Mutating an antibody Fv against the flavin prenyltransferase UbiX

UbiX is a bacterial enzyme that makes a prenylated flavin cofactor. The site studied here comprised a helical stretch with the loop following it, a neighbouring loop, and a patch nearer the C terminus. All structures and binding effects were predicted by computer rather than measured.

Target sequence: MSREIIVGITGASGAVYARRLIEELASYRDVVLHVIASSAGRYVYEFEIGEDISKDLPDGVRFYQAGDFTAPFVSGSHRFNAMVVVPCTMATMAAIASGTGRNIIHRTADVCLKERRLLILVPRETPLNMVHIENMLKCARMGAVILPAMPAFYHKPESLNDLVDFIVARIMEHLGIQNDLIKPWPSVISDPS

Starting Fv: VH: EVQLQQPGPVLVKPGPSVKISCKASGFPFTDSYIHWVKQSHGKSLEWIGLVKAYNGRKYYNQQFKGKATLTVDTSSSTAYMDLNSLTSEDSAVYYCTRSTWTKWYLQVWGTGTTVTVSS VL: QIVLTQSPALMAASPGEKVTITCSVSSSISTSSLHWYQQKSETSPKPWIYGASKLLSGVPVRFSGSGSGTSYSLTISSMEAEDAATYYCQQFVDHQGTFGGGTKLEIK

Structure prediction before any mutation:
Amino acid sequence: MSREIIVGITGASGAVYARRLIEELASYRDVVLHVIASSAGRYVYEFEIGEDISKDLPDGVRFYQAGDFTAPFVSGSHRFNAMVVVPCTMATMAAIASGTGRNIIHRTADVCLKERRLLILVPRETPLNMVHIENMLKCARMGAVILPAMPAFYHKPESLNDLVDFIVARIMEHLGIQNDLIKPWPSVISDPS
Amino acid sequence: EVQLQQPGPVLVKPGPSVKISCKASGFPFTDSYIHWVKQSHGKSLEWIGLVKAYNGRKYYNQQFKGKATLTVDTSSSTAYMDLNSLTSEDSAVYYCTRSTWTKWYLQVWGTGTTVTVSS
Amino acid sequence: QIVLTQSPALMAASPGEKVTITCSVSSSISTSSLHWYQQKSETSPKPWIYGASKLLSGVPVRFSGSGSGTSYSLTISSMEAEDAATYYCQQFVDHQGTFGGGTKLEIK
């Protein structure tokens, strides 16, 4: 039995989180992976990563432009397990919060909410204003997981990749996919009881 | 051109360990998954495990857990395999090989290192 | 753990004969996970076919790969002397790789 996961890429900084998430998910037999990018998401990805996401994906991973409404998962009758929007712009957050979406990233997120499927939103914005915070609250109240790109340092990262792996690991744990991307909290400290 | 350099043949005694290097060149090392393959007497190939160069994460064939330890040194673009507790059954040719995250077939092969564990 | 069983273990073919080597997989895998390697005496294996059917650069067009699910094959439409080698199938799923036992192909 396979899991069908949709990854949406929007135009916030942090394309590396999407790259590493897709890389890790694509290595599992039980995962069917679809990748959507907005025009801005595709641009930021190429700028930060140096690759065109539409052309540099593993075999079996299908890419969709955000304007392609022929994608099967835009219908609630197509069953898929989860969507991750990474990175998630505050404009995308707002469109989801208000139900005013115009593209298939917004539509697929809307399907998650109405069908009670897992929706993970990974915002990357600093600082936040009041509208940003209110829209995140609305999405959380509707059942979305708000998982900001705010890596921890208690695992004593030695590289930028360790910070990225923290966020990817947290996403994968919420997807129900076991992984060992992050070092465990030291046992002496992590069991203070 | 992507190249994987391995040392020549080694002769070792039973019991201690041996460390085999695999130096990569011709491509950014951090984009590589470095795999290790054993080919013992006869013609069978056995996959030992892999290490992802960018984060050092390791995955092992269960049969080699505890026998092999895989590491990478990104500053020298080199992967290593340690074999411990050597017995005559460890005598084999050991290859390092390279794949990427988009193409998982073993694209580049080292020339192999013959390990002979004298009885 | 996924087990790959190659058949036959050893075979010979005359020049011009069609050769078929099979690889049976203990549970269903995607075609993108199945690969073939050619190894000649005293050399490293070479990637030959990837994703079940895609030929590597320099592989003669007389080679083809096919299959799905649990059954895969490598076919040589017309055997040539240079094709004598050992062929291995291999899969990667869930960060685990497995090789078949190999098929030694000799020229008559």
């Amino acid at each position: 039995m396979s899991r069908e996961i949709i990854v949406g890429i929007t135009g916030a900084s942090g394309a590396v989180y999407a790259r590493r998430l897709i890389e890790e998910l694509a290595s599992y037999r039980d995962v069917v992976l679809h990748v959507i990018a907005s025009s801005a998401g595709r641009y930021v990805y190429e700028f930060e990563i140096g690759e065109d996401i539409s052309k540099d994906l593993p075999d079996g991973v299908r890419f969709y432009q955000a304007g392609d409404f022929t994608a099967p998962f835009v219908s609630g009758s197509h069953r898929f397990n989860a969507m991750v929007v990474v990175p998630c712009t505050m404009a995308t957050m707002a469109a989801i919060a208000s139900g005013t979406g115009r593209n298939i990233i917004h539509r697929t997120a809307d399907v998650c909410l109405k069908e009670r499927r897992l929706l993970i939103l990974v915002p990357r914005e600093t600082p936040l204003n009041m509208v940003h915070i209110e829209n995140m609250l609305k999405c959380a109240r509707m059942g979305a997981v708000i998982l900001p790109a705010m890596p921890a340092f208690y695992h004593k990262p030695e590289s930028l990749n360790d910070l990225v792996d923290f966020i990817v690991a947290r996403i994968m744990e919420h997807l129900g996919i076991q992984n060992d991307l992050i070092k465990p909290w030291p046992s002496v400290i992590s069991d203070p009881s | 051109e992507v190249q994987l350099q391995q040392p020549g043949p080694v002769l070792v005694k039973p019991g201690p360990s041996v460390k085999i290097s695999c130096k990569a060149s011709g491509f950014p090392f951090t984009d590589s998954y470095i795999h290790w393959v054993k080919q013992s007497h006869g013609k069978s190939l056995e996959w030992i495990g892999l290490v992802k160069a960018y984060n050092g994460r390791k995955y092992y064939n269960q049969q080699f857990k505890g026998k092999a330890t895989l590491t990478v040194d990104t500053s020298s673009s080199t992967a290593y395999m340690d074999l411990n507790s050597l017995t005559s059954e460890d005598s084999a040719v050991y290859y390092c090989t390279r794949s990427t995250w988009t193409k998982w077939y073993l694209q580049v092969w080292g020339t192999g290192t013959t390990v002979t564990v004298s009885s | 753990q996924i087990v790959l069983t190659q058949s036959p273990a050893l075979m010979a073919a005359s020049p011009g004969e069609k050769v078929t080597i099979t690889c049976s997989v203990s549970s269903s895998i995607s075609t993108s996970s199945l690969h073939w390697y050619q190894q000649k005496s005293e050399t490293s294996p070479k990637p030959w076919i990837y994703g079940a059917s895609k030929l590597l650069s320099g592989v003669p067009v007389r080679f083809s790969g096919s299959g799905s699910g649990t059954s895969y094959s490598l076919t040589i439409s017309s055997m040539e002397a240079e094709d004598a080698a050992t062929y291995y199938c291999q899969q990667f799923v869930d960060h685990q790789g497995t090789f078949g036992g190999g098929t030694k192909l000799e020229i008559k």

Numbering is sequential along each chain. Binder residues and mutations are marked HC (heavy chain) or LC (light chain), and unmarked residues belong to UbiX. The starting Fv served as the first lead.

LC D94R replaced a CDR-L3 aspartate that paired backbones with S27, packed against Y28 and hydrogen-bonded to the R29 backbone. The predicted interaction lost much strength against the current lead. Arginine kept the S27 and Y28 contacts but not the R29 bond, and LC H95 lost touch with S27. A positive side chain probably could not replace a hydrogen-bond acceptor beside R29.

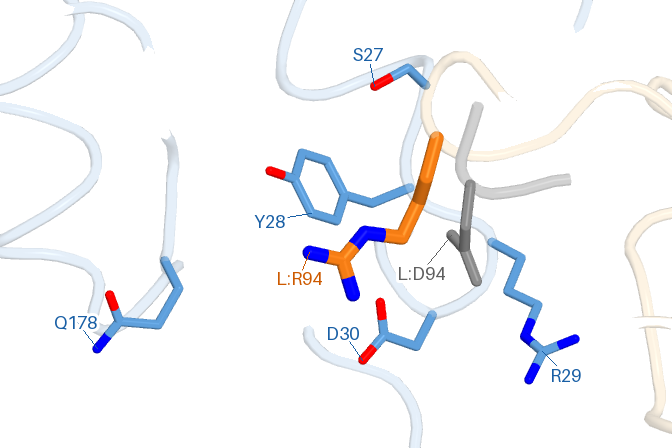
LC D94R is shown near target S27, Y28 and R29, with the old side chain gray, the new one orange and target residues blue. These views use one predicted model apiece and draw its polar contacts as dashes; only those that persist from model to model count as bonds in the text.

The next variant combined LC D94Y with HC R57K in CDR-H2, where arginine lay against D180 and L181, bonded to their backbones and formed a salt bridge with D180. With this pair, the modelled hold on the target loosened greatly. Lysine kept the backbone bonds but lost the salt bridge and D180 packing, while tyrosine lacked the R29 bond. Either loss could have been responsible.

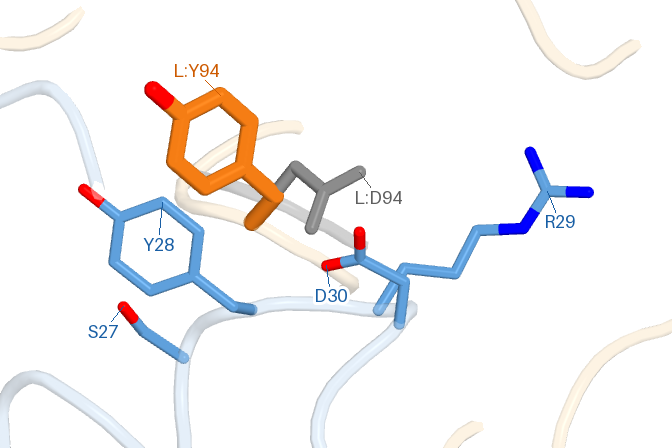
LC D94Y is shown with target S27, Y28, R29 and D30.

HC Y54K removed a CDR-H2 tyrosine that rested on R20 and N161, hydrogen-bonded to E24 and used its backbone to bond with N161. It rendered the binder far less sticky in the prediction. No reliable pose emerged, leaving the cause uncertain, although a flexible cation is a poor substitute for a ring beside R20.

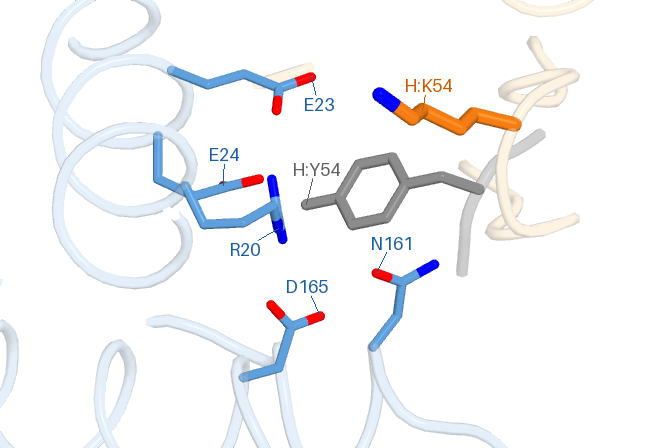
HC Y54K is shown among target R20, E23, E24, N161 and D165.

LC S32G, at a CDR-L1 serine that only grazed D59, was paired with LC D94Y. Engineered into the current lead, these mutations loosened predicted binding severely. Glycine also just grazed D59. Tyrosine lay against Y28 and R29 without either of the aspartate's hydrogen bonds, and LC H95 lost its bond to S27. Disruption of CDR-L3 seemed the likelier cause, though neither mutation was tested alone.

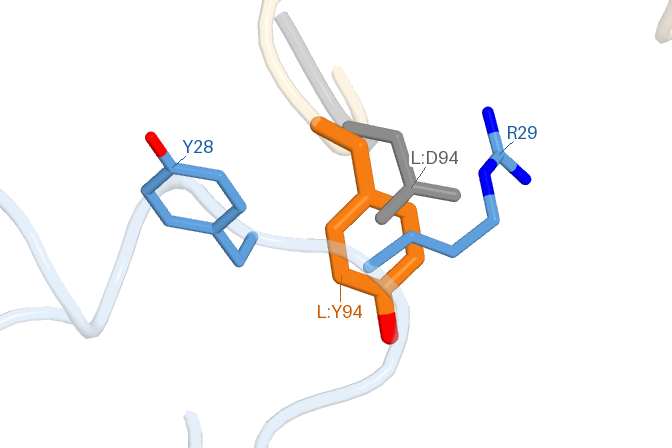
LC D94Y is shown by target Y28 and R29, with the old binder superimposed on the new pose.

HC Y54F removed the hydroxyl of the tyrosine bonded to E24, and HC Y59R replaced a CDR-H2 residue in faint contact with E24 and D180. The double change was predicted to hurt binding badly. The complex could not be placed with confidence, so the missing hydroxyl was only one possible explanation.

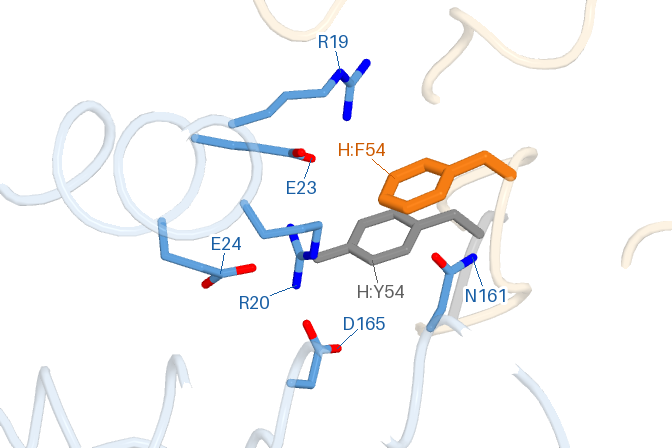
HC Y54F is shown with target R20, E23, E24 and N161.

LC H95T altered a CDR-L3 histidine that packed against S27 and hydrogen-bonded to it. The variant's computed interaction lost strength against the current lead. Threonine scarcely reached S27, probably being too short, and HC K52 now sat near the like-charged R20.

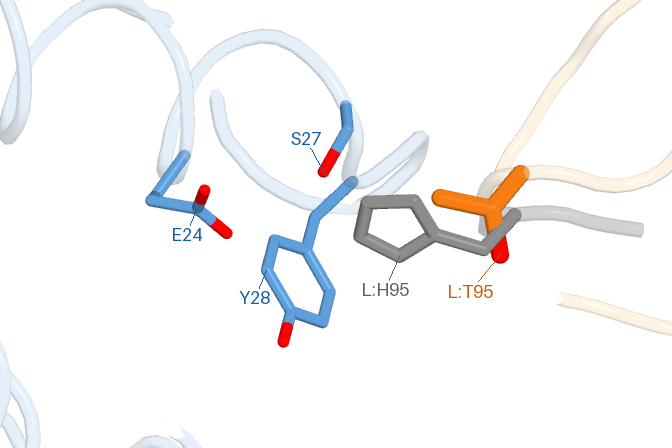
LC H95T is shown beside target E24, S27 and Y28.

HC Y54S put a small residue in place of the ring lying on R20 and N161. With it, the predicted hold loosened sharply. Only the backbone bond to N161 survived, and like charges approached each other, HC K52 near R20 and HC D31 near E51. A hydroxyl apparently offered little without the ring's reach and packing surface.

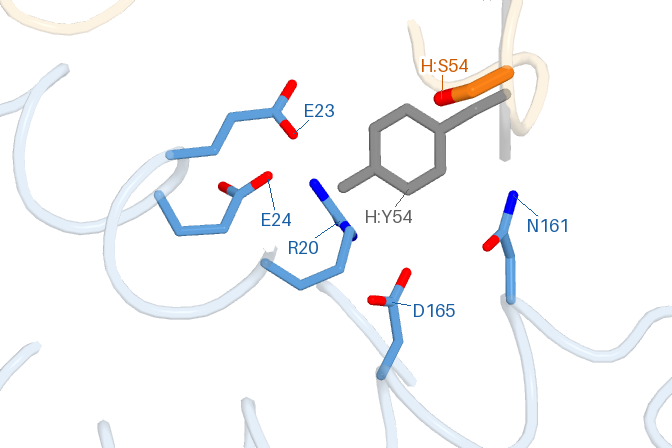
HC Y54S is shown among target R20, E23, E24, N161 and D165.

HC K52M removed a CDR-H2 salt bridge to E24, while HC W101F shrank a CDR-H3 ring that contacted R19, I22, E23 and P58. Together they rendered the modelled binder stickier, and this variant became the current lead. Methionine packed against E23, and phenylalanine gave up I22 but added D56 and L57. HC Y54 lost its R20 packing and its bonds to E24 and N161, bonding to E23 instead. Better packing around E23 may have outweighed the lost salt bridge, but neither mutation could be credited alone.

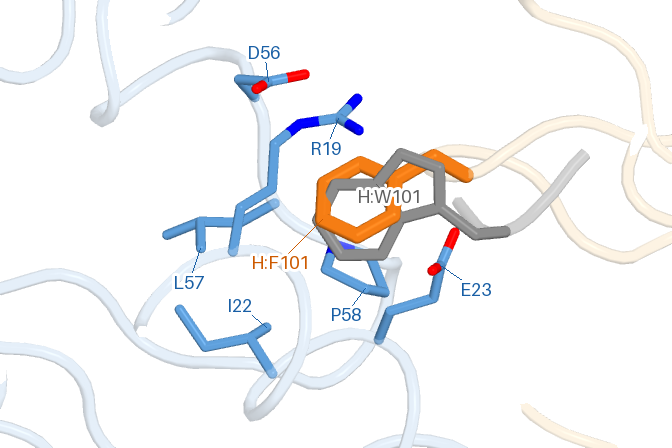
HC W101F is shown with target R19, I22, E23, D56, L57 and P58.

HC Y54I replaced the tyrosine now engaging E23, and LC D94V replaced the aspartate, which in this lead also formed a salt bridge with R29. Introduced together, they loosened computed binding greatly. Isoleucine found no stable contact, and valine kept the S27 backbone pairing and touched Y28 but lost R29. Neither nonpolar side chain could supply the original hydrogen bonding, a plausible cause.

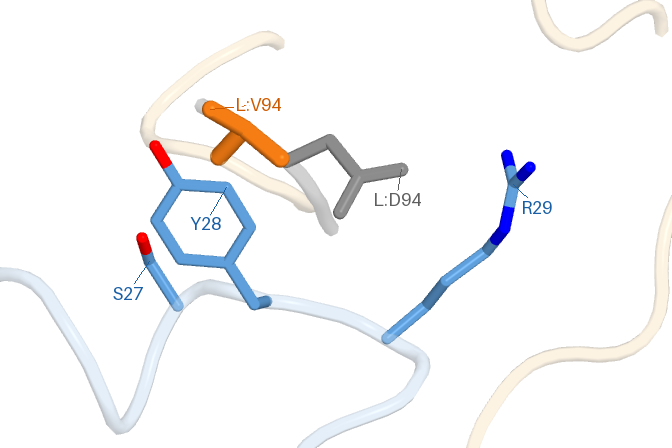
LC D94V is shown near target S27, Y28 and R29.

LC D94R was then tried in this lead, reversing the charge that paired with R29. The change was predicted to hurt binding severely. No dependable pose was obtained, but repulsion from R29 would be a reasonable explanation.

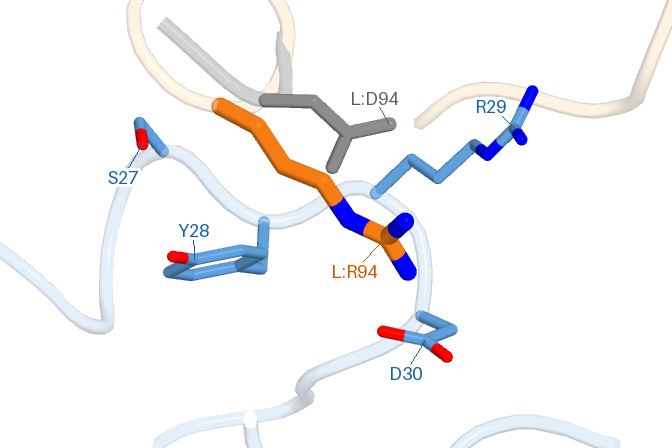
LC D94R is shown by target S27, Y28, R29 and D30, with the variant superimposed on the earlier pose.

HC W104P replaced a CDR-H3 tryptophan resting on S27. The modelled interaction lost strength relative to the current lead. Proline merely brushed D59, and HC K103 and LC S32 lost their contacts with that aspartate, although LC K54 gained a salt bridge to it. Proline's short, constrained ring may have both vacated S27 and disturbed the loop.

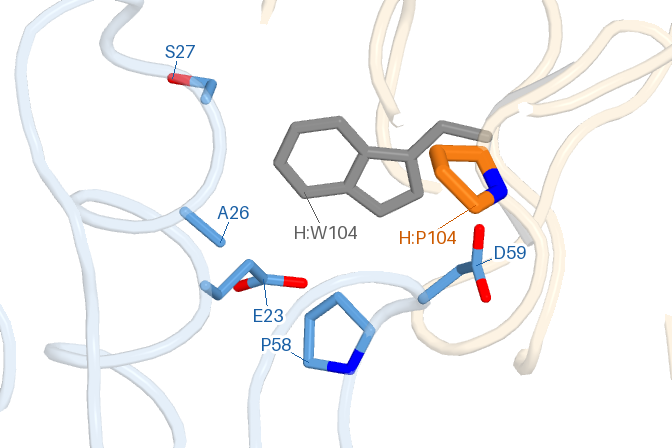
HC W104P is shown with target E23, S27, P58 and D59.

HC K103T removed a CDR-H3 lysine that lay against D59 in a salt bridge, and LC S27T altered a CDR-L1 serine hydrogen-bonded to R29. With both, the predicted hold loosened. HC T103 made no lasting contact, and LC T27 only packed against R29. Either missing polar interaction could have mattered.

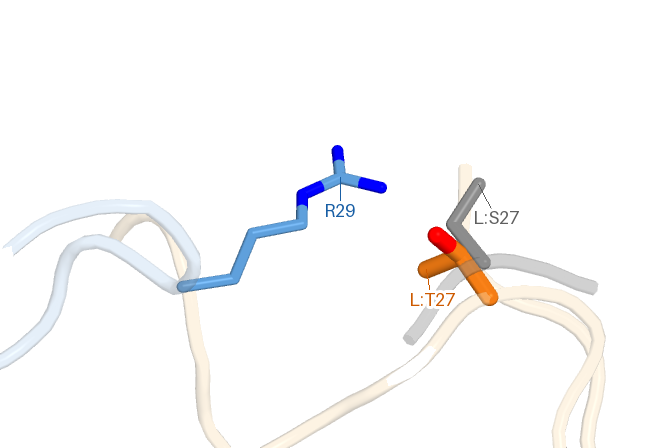
LC S27T is shown next to target R29.

HC W104R returned to the tryptophan on S27. It rendered the binder stickier in the calculation and was carried into the current lead. Arginine hydrogen-bonded to S27 and the E23 backbone and packed against P58, although LC D94 now lay near the like-charged D30. A long hydrogen-bond donor seemingly suited this polar spot better than a ring.

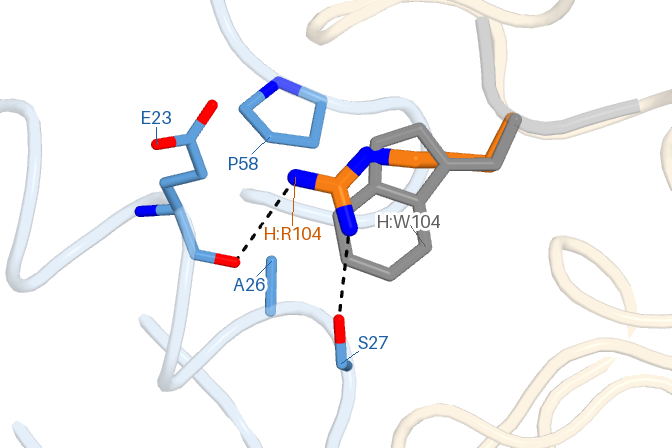
HC W104R is shown with target E23, A26, S27 and P58.

LC S32H and LC S33F enlarged adjacent CDR-L1 serines, the first then resting on D59 and the second lacking any consistent contact. Engineered into the current lead, they tightened predicted binding and were kept. Histidine covered D59 and G60, and phenylalanine lay against S27 and R29. LC H95 lost its S27 bond, but LC D94 no longer crowded D30. The added packing probably helped, though the contributions were not separated.

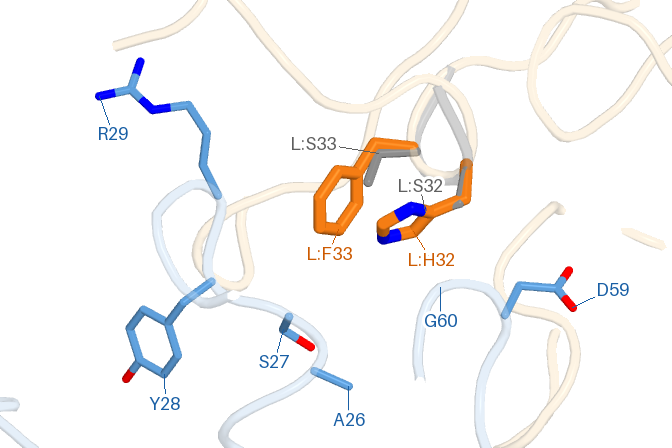
LC S32H and LC S33F are shown with target S27, R29, D59 and G60.

This variant was the best overall, carrying HC K52M, HC W101F, HC W104R, LC S32H and LC S33F. It was predicted to bind far better than the starting Fv, with a confidently modelled interface.

Final Fv: VH: EVQLQQPGPVLVKPGPSVKISCKASGFPFTDSYIHWVKQSHGKSLEWIGLVMAYNGRKYYNQQFKGKATLTVDTSSSTAYMDLNSLTSEDSAVYYCTRSTFTKRYLQVWGTGTTVTVSS VL: QIVLTQSPALMAASPGEKVTITCSVSSSISTHFLHWYQQKSETSPKPWIYGASKLLSGVPVRFSGSGSGTSYSLTISSMEAEDAATYYCQQFVDHQGTFGGGTKLEIK

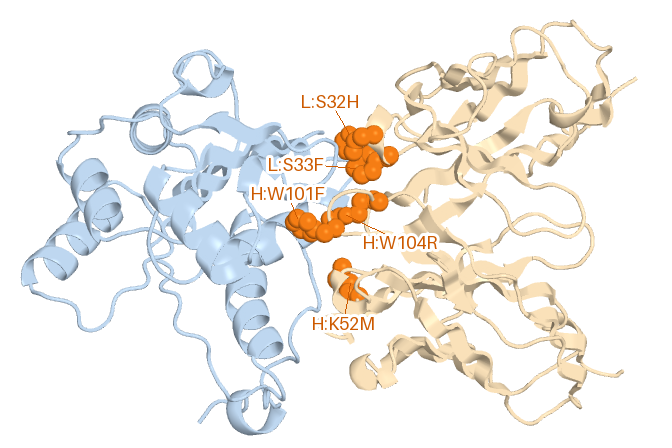
The final complex is shown with the target pale blue, the binder pale orange and the mutated side chains as orange spheres.

Taken together, the predictions favored tyrosine at HC 54 to pack and hydrogen-bond at the acidic helix, and aspartate at LC 94 to engage the R29 backbone. They favored histidine over threonine at LC 95, and arginine at HC 104 for bonds to S27 and the E23 backbone. Methionine at HC 52 with phenylalanine at HC 101 suited the surface around E23, and rings at LC 32 and LC 33 suited the flanking loops, each judged only as a pair. Weaker evidence supported keeping HC R57 and HC K103 opposite target aspartates, and LC S27 by R29. The predictions argued against positive charge at LC 94, lysine or serine at HC 54, and proline at HC 104.